# Fitting a helical minibinder to a bacterial GerMN domain-containing protein

The target is a GerMN domain-containing protein from the candidate phyla of bacteria, and the sequence shown may be just one domain of it. The binding site is made mostly of loops, with some help from helices.

Target sequence: MVRIKKILFISTKNKLNTDETRTIKVFYSNNNLDPQISCNKVFPVDRIISKSGSLIENTLKALLGEMNRVDVEKEYDTNINQGTFVKSWSLKDGVARVDFNDILELNAGGSCRVSAIRAQITETLKQFPTVQEVIISIDGRSEDILQP

Starting binder, 65 residues: PLAASAYGEERERAFRALVRAFRALRYMYYGGEISLEEYRELRREYRRAIREVLRRLDEEADAAA

The two are predicted to dock like this:
């Protein structure tokens, strides 16, 4: 039998220990910072992620996660469809290759939206000095995807 | 606790609907269906409307307590 009073510090881990976490950036559009709503300007938002596991994978999960209230109130938006997930990824010789499900390009017509999607993924991964180039694929295809 | 949790989920769903609406507005602008000025005006109207919905949900949760 457990007395609940001393076990229910459910918010204790919400203040993550800096030794077990790191701050990374995810990149979104922003209606205030880019009042012309241009096609390829993206802006960083801080996210706290676990140090355990893959830096690339955890960063992409943060990018694809649901927008939080504070960020939306500050006019941040994502151009990436909900339901998009990473199927696989690799990083070799500075080239990050990331394969997504086909939700990434669902209804993604037009050069503006395509550029915004590419900018969000590319700038988010290129924040890391080990990533110099990003190659995006969808269900294994990299040449006929996200076309203007 | 369950009632409070249910209201929290409703607030979160309303917020997520706003996010999807904002995204749809931007895609209409990108596609040329609305002008930049129409986009900004509609975005302001949606923002005002959803803040009202969230306020009402908060009032209902307080009244149910």
């Amino acid at each position: 039998m457990v007395r609940i009073k001393k076990i229910l510090f459910i918010s204790t881990k919400n203040k993550l220990n800096t030794d077990e976490t790191r701050t990374i950036k995810v990149f979104y559009s922003n209606n205030n910072l880019d009042p012309q709503i241009s096609c390829n300007k993206v802006f960083p938002v801080d996210r706290i992620i676990s140090k355990s596991g893959s830096l690339i994978e955890n960063t992409l999960k943060a990018l694809l996660g649901e927008m939080n209230r504070v960020d939306v109130e500050k006019e941040y938006d994502t151009n990436i469809n909900q339901g998009t997930f990473v199927k696989s990824w690799s990083l070799k010789d500075g080239v990050a290759r990331v394969d997504f499900n086909d939700i990434l390009e669902l209804n993604a017509g037009g050069s503006c939206r395509v550029s915004a999607i590419r900018a969000q993924i590319t700038e988010t991964l290129k924040q890391f000095p080990t990533v110099q180039e990003v190659i995006i694929s969808i269900d294994g295809r990299s040449e006929d995807i996200l076309q203007p | 606790p369950l009632a409070a949790s249910a209201y929290g989920e409703e607030r979160e769903r309303a917020f997520r609907a706003l996010v999807r609406a904002f995204r749809a507005l931007r895609y209409m602008y990108y596609g040329g269906e609305i002008s930049l000025e129409e986009y900004r005006e509609l975005r302001r109207e949606y923002r005002r409307a959803i803040r009202e919905v969230l306020r009402r949900l908060d009032e209902e949760a307080d009244a149910a307590a």

The binder's first helix lies along target residues including V72, D77 and R113, while its second faces N31, I37 and E75. Each candidate applies one or more swaps to the current lead, initially this starting design. Every structure and outcome here is a computer prediction, with no laboratory measurement behind it.

## 1. L36->Y

Is the L36->Y variant expected to bind better or worse than the current lead?

Worse. The binder's L36, in the second helix, rests against target Q36 and I37. With tyrosine there, the complex cannot be modelled reliably. The larger, stiffer ring may fit poorly against this loop.

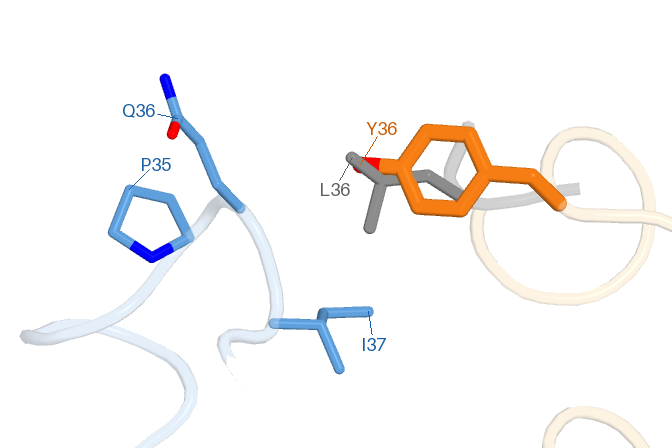
L36->Y beside target P35, Q36 and I37, with the old side chain gray, the new one orange and target residues blue. These views use one predicted model apiece and draw its polar contacts as dashes; only those that persist from model to model count as bonds in the text.

## 2. R16->A and R26->W

What do R16->A and R26->W do to predicted affinity?

They reduce it sharply, and no dependable pose emerges. On the first helix, R16 only grazes target E66, but R26 forms a salt bridge with D77 and hydrogen bonds to N79 and the T78 backbone. Tryptophan cannot reproduce that charged network, though either swap could contribute to the loss.

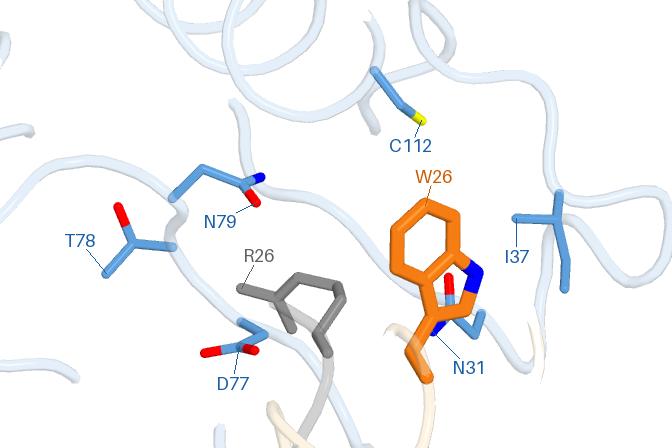
R26->W with target N31, I37, D77, T78, N79 and C112.

## 3. F15->Y and R16->T

How would F15->Y and R16->T change modelled engagement with the target?

They weaken it greatly, leaving the binder's placement uncertain. Its F15 ordinarily sits against target N68, R69 and V72. An added hydroxyl might be awkward there, but threonine also removes R16's charge and suits a helix less well.

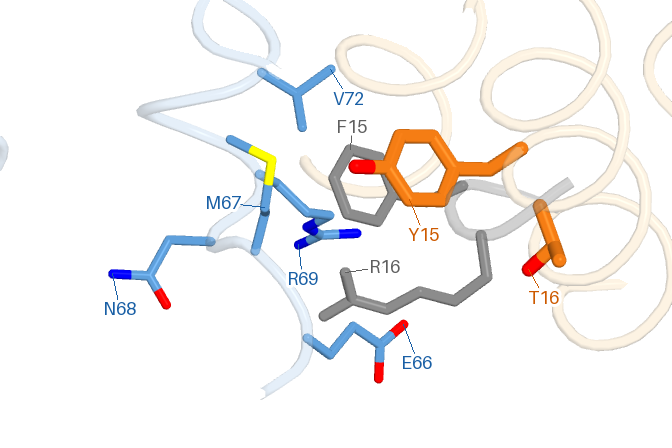
F15->Y and R16->T near target E66, M67, N68, R69 and V72.

## 4. R16->F

Should R16->F alone make predicted binding better or worse?

Worse, with no trustworthy pose. The binder's R16 hardly reaches target E66, so direct contact explains little. Its positive charge may still help near that acid, which would also bear on the two previous candidates.

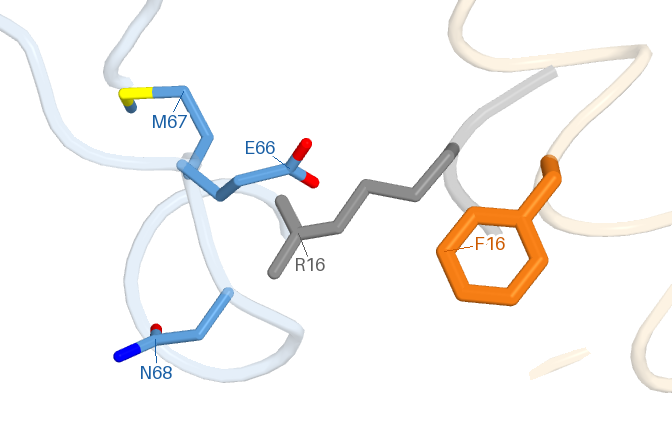
R16->F near target E66, M67 and N68.

## 5. V19->F and R23->P

What happens to computed affinity with V19->F and R23->P?

It falls, and the binding arrangement becomes unclear. The binder's V19 touches target V72, while R23 skims T78, I80 and Q82. Phenylalanine could crowd the first spot, and proline, lacking a backbone NH, could disrupt the first helix.

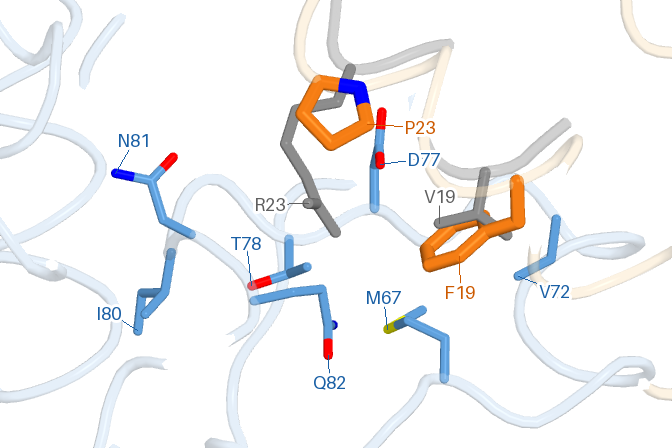
V19->F and R23->P with target M67, V72, D77, T78, I80, N81 and Q82.

## 6. Y30->W

How does Y30->W alter modelled engagement?

It strengthens it, and this candidate becomes the current lead. Tyrosine at this first-helix position touches target C112 and R113. Tryptophan keeps those contacts, extends to I37, C39, N79 and A116, and hydrogen bonds to the I37 backbone. Its broad ring and NH donor appear to suit this pocket between loops and helix. Elsewhere, the binder's R23 gains a salt bridge with D77, while Y29 loses its bond to the Q36 backbone.

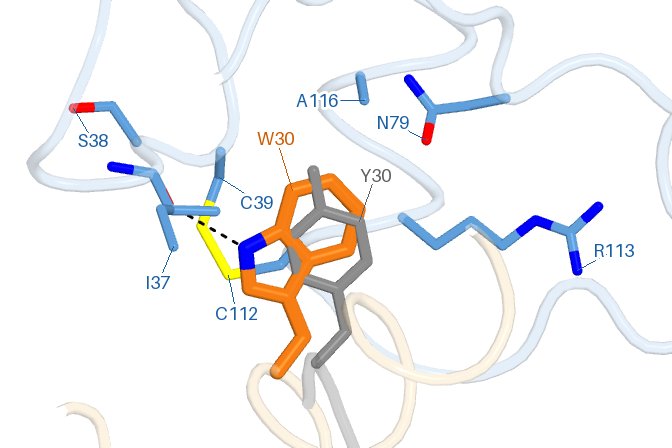
Y30->W among target I37, S38, C39, N79, C112, R113 and A116.

## 7. R26->M and Y27->N

Is a variant with R26->M and Y27->N predicted to bind better or worse?

Worse. The binder's M26 touches target I37 and D77 but lacks arginine's salt bridge and its hydrogen bond to N79. The short N27 scarcely reaches R113, where tyrosine lay, and drops tyrosine's own bond to N79. R23 also loses its pairing with D77. Lost charge and lost ring surface are both plausible causes.

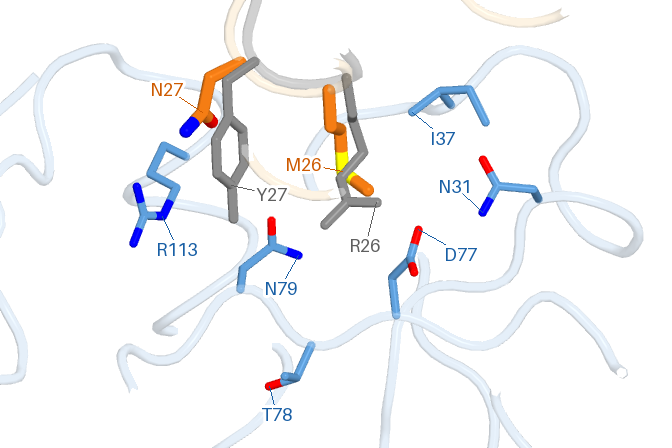
R26->M and Y27->N with target N31, I37, D77, T78, N79 and R113.

## 8. Y27->F and E45->G

What do Y27->F and E45->G do to predicted affinity?

They raise it, and both are carried forward. The binder's F27 gives up the hydrogen bond to target N79 but lies against N79 and R113, while R23 and R26 gain contacts with T78. This suggests the ring matters more than its hydroxyl. Position 45, in the second helix, has no lasting target contact either way, though an indirect effect remains possible.

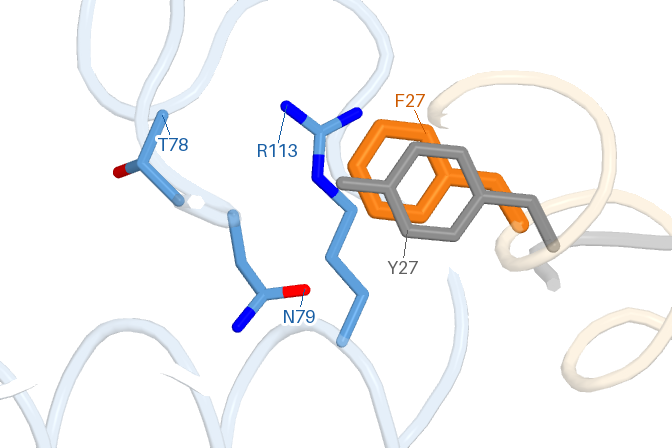
Y27->F beside target T78, N79 and R113.

## 9. R43->Y and L54->F

How would R43->Y and L54->F change computed engagement?

They strengthen it, giving a new current lead. On the second helix, Y43 trades arginine's salt bridge with target E75 for a hydrogen bond and rests against N31 and E75. F54 meets R69 and E73 as leucine did, perhaps covering them more fully with its flat ring. The binder's D58 takes over from E12 in pairing with R69. Neither swap can be credited alone.

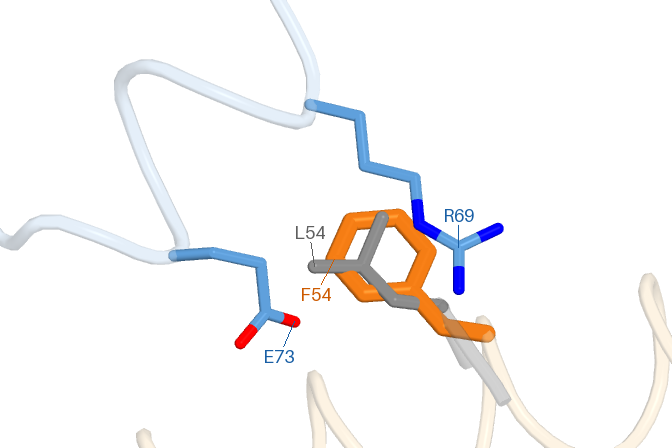
L54->F against target R69 and E73.

## 10. R40->P and F54->E

Is binding expected to be better or worse with R40->P and F54->E?

Far worse, and no reliable complex is found. Proline removes the hydrogen bond from binder R40 to the target's P35 backbone and may kink the second helix. Glutamate replaces the F54 ring with a negative charge that could attract R69 but repel E73.

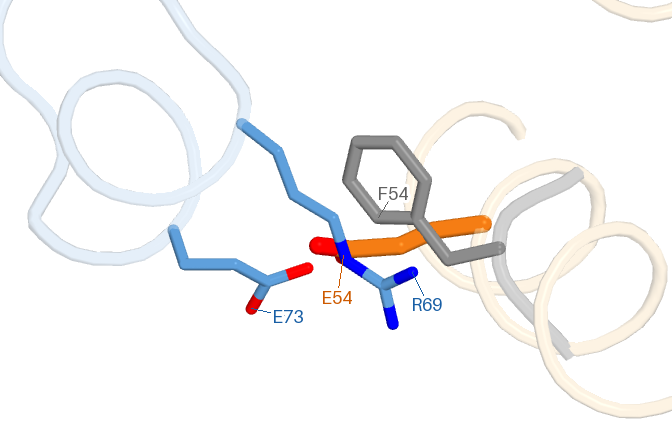
F54->E near target R69 and E73, with the variant laid onto the earlier design's pose.

## 11. W30->Y and F54->Y

What do W30->Y and F54->Y do to modelled affinity?

They reduce it. The binder's Y30 retains only target C112 and R113, losing the bond to the I37 backbone. Y54 just brushes R69, whereas phenylalanine covered R69 and E73, and R23's salt bridge with D77 disappears too. Both swapped sites loosen, so the cause cannot be pinned on one.

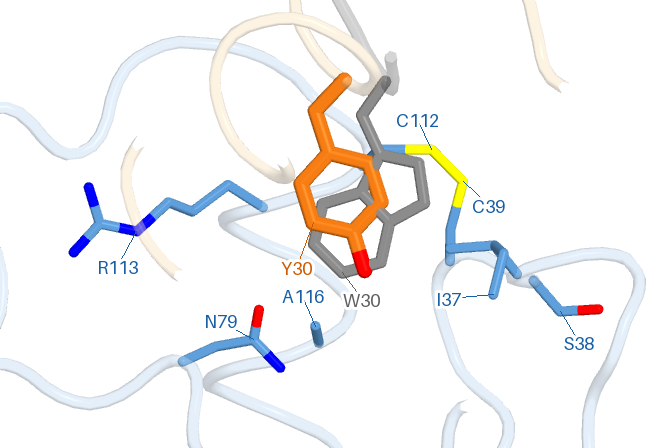
W30->Y among target I37, S38, C39, N79, C112, R113 and A116.

## 12. R16->E, R47->A, D58->S and D62->Q

How do R16->E, R47->A, D58->S and D62->Q affect predicted engagement?

They weaken it greatly. In the current lead, R16 forms a salt bridge with target E66 and bonds to the M67 backbone; glutamate instead puts like charges together. A47 loses arginine's hydrogen bonds to the V72 and E73 backbone, and S58 loses the salt bridge to R69. Position 62 has no persistent contact before or after. The combined polar losses probably explain the drop.

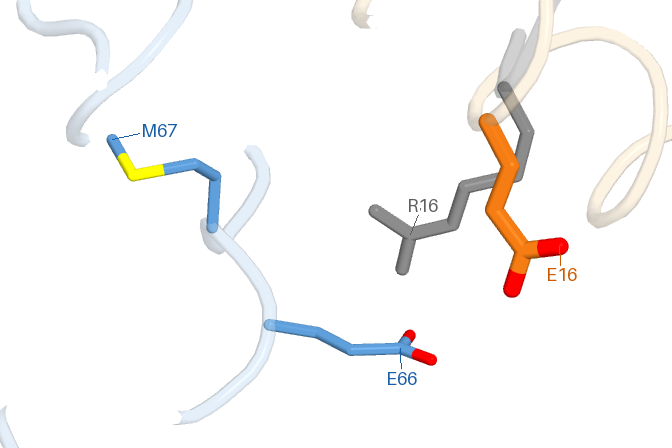
R16->E beside target E66 and M67.

## 13. R16->Y, Y29->N, L36->M and Y43->T

Would R16->Y, Y29->N, L36->M and Y43->T give better or worse computed binding?

Much worse, with no credible pose. The binder gives up the charge that pairs with target E66, the Y29 ring against I37, and the Y43 ring against N31 and E75. L36 is only lightly engaged by this point. Any of these changes may contribute.

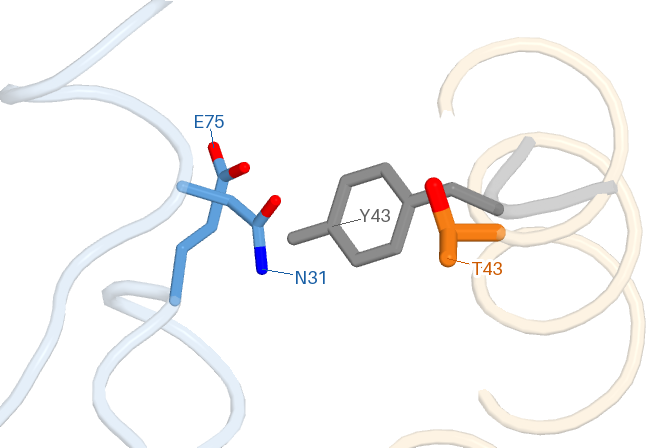
Y43->T near target N31 and E75, with the variant laid onto the earlier design's pose.

## 14. R16->H, R26->H, W30->N and F54->W

What becomes of predicted affinity with R16->H, R26->H, W30->N and F54->W?

It drops steeply, and the pose is unresolved. Histidine is shorter than arginine and mostly neutral, so it is probably a poor partner for target E66 or D77. Asparagine offers little to fill the pocket by C112, and tryptophan may be too bulky beside R69 and E73. Their separate effects are unknown.

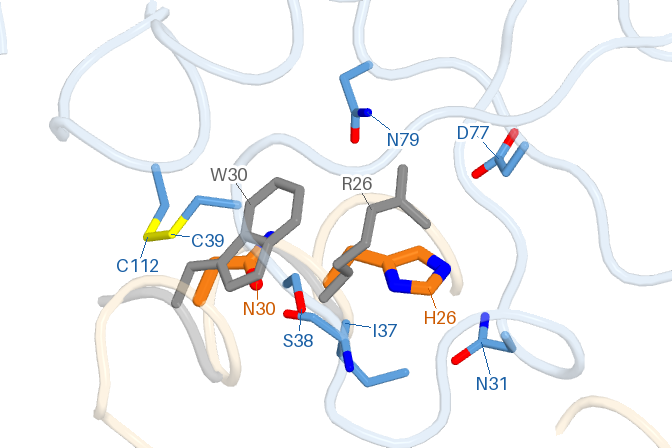
W30->N and R26->H with target N31, I37, S38, C39, D77, N79 and C112, the variant laid onto the earlier design's pose.

## 15. Y29->L

How would Y29->L change modelled engagement?

It leaves it about the same, and the current lead stays. Leucine at this first-helix position touches target I37 just as tyrosine does, although the binder's I50 slips off V72. A nonpolar surface seems sufficient here.

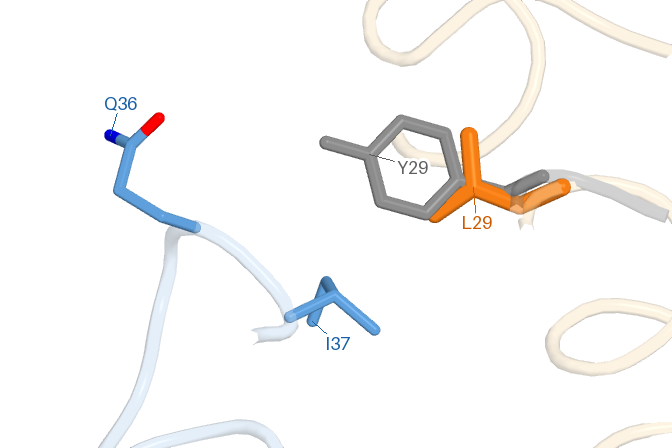
Y29->L beside target Q36 and I37.

## 16. W30->L and R47->K

Is the variant with W30->L and R47->K expected to bind better or worse?

Far worse. The binder's L30 holds only target R113, giving up the rest of the pocket and the I37 backbone bond. K47 stays positive but merely grazes E75, without arginine's bonds to the V72 and E73 backbone. Matching greasiness or charge may not be enough when shape and hydrogen bond donors change.

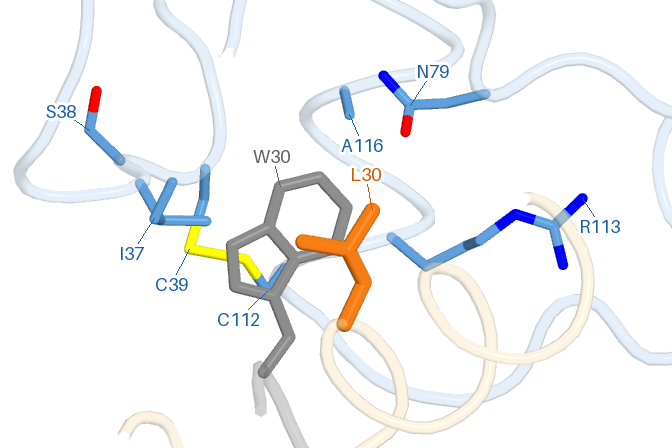
W30->L among target I37, S38, C39, N79, C112, R113 and A116.

## 17. F22->I and W30->Y

What do F22->I and W30->Y do to computed affinity?

They leave it roughly unchanged, and neither is kept. The binder's Y30 again touches only target C112 and R113. I22 lightly meets D77 where F22 had no stable contact, and L36 settles against I37. These modest gains do not clearly explain the tie. I22 may compensate, or tryptophan's advantage may be smaller in this lead.

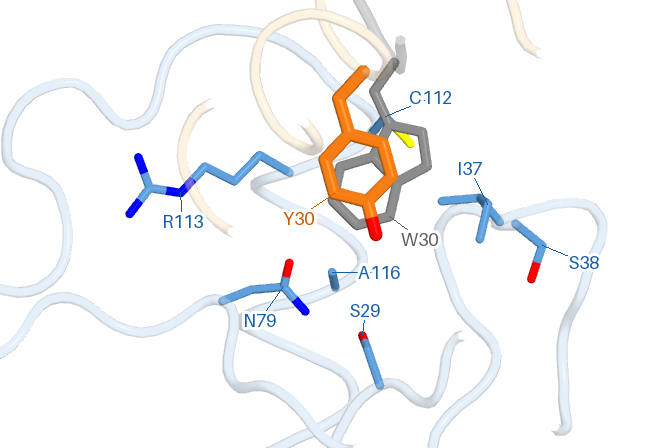
W30->Y with target S29, I37, S38, N79, C112, R113 and A116.

## 18. R20->Y, A49->E, L57->A and E60->L

How do R20->Y, A49->E, L57->A and E60->L change predicted engagement?

They strengthen it, and all are kept. Binder positions 20, 49 and 60 have no steady contact with the target before or after. A57 only grazes R69, and I50 loses touch with V72. The contacts do not account for this gain.

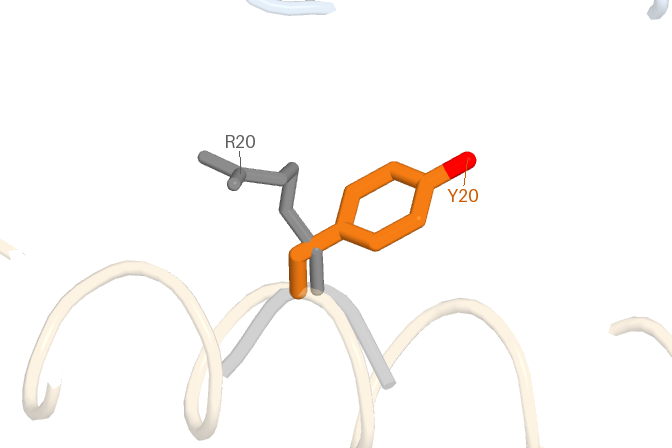
R20->Y, with no target residue close enough to be drawn.

## The resulting design

Candidate 18 is the best overall, with a confidently modelled interface and far better predicted binding than the start. It carries R20->Y, Y27->F, Y30->W, R43->Y, E45->G, A49->E, L54->F, L57->A and E60->L.

Final sequence: PLAASAYGEERERAFRALVYAFRALRFMYWGGEISLEEYRELYRGYRREIREVFRRADELADAAA

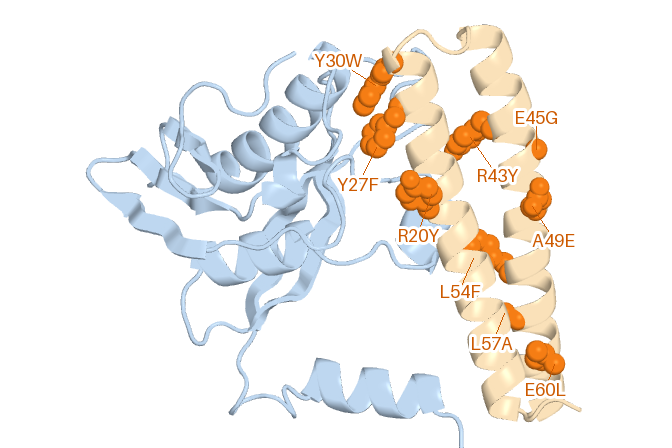
The whole final complex, with the target pale blue, the binder pale orange and side chains that differ from the start as orange spheres.

## What does this target want from a binder?

The predictions favor aromatic rings supported by well-placed charges. At binder position 30, tryptophan makes the broadest contact in the pocket around target I37, C112 and R113. It is the only swap that improves the prediction by itself, although tyrosine holds level when paired with I22. The best design also sets F27 against N79 and R113, Y43 against N31 and E75, and F15 and F54 against R69 and V72. Position 29 accepts tyrosine or leucine beside I37, which Y39 also touches.

Arginine is favored at binder position 16, facing target E66, and at 23 and 26, facing D77. R40 and R47 donate hydrogen bonds to the target backbone, and D58 pairs with R69.

The predictions discourage an acid facing E66, replacement of these arginines, prolines within the helices, small or aliphatic residues at 30, and tyrosine at 36. Most of these warnings come from combined swaps, so the evidence against any one change is often indirect.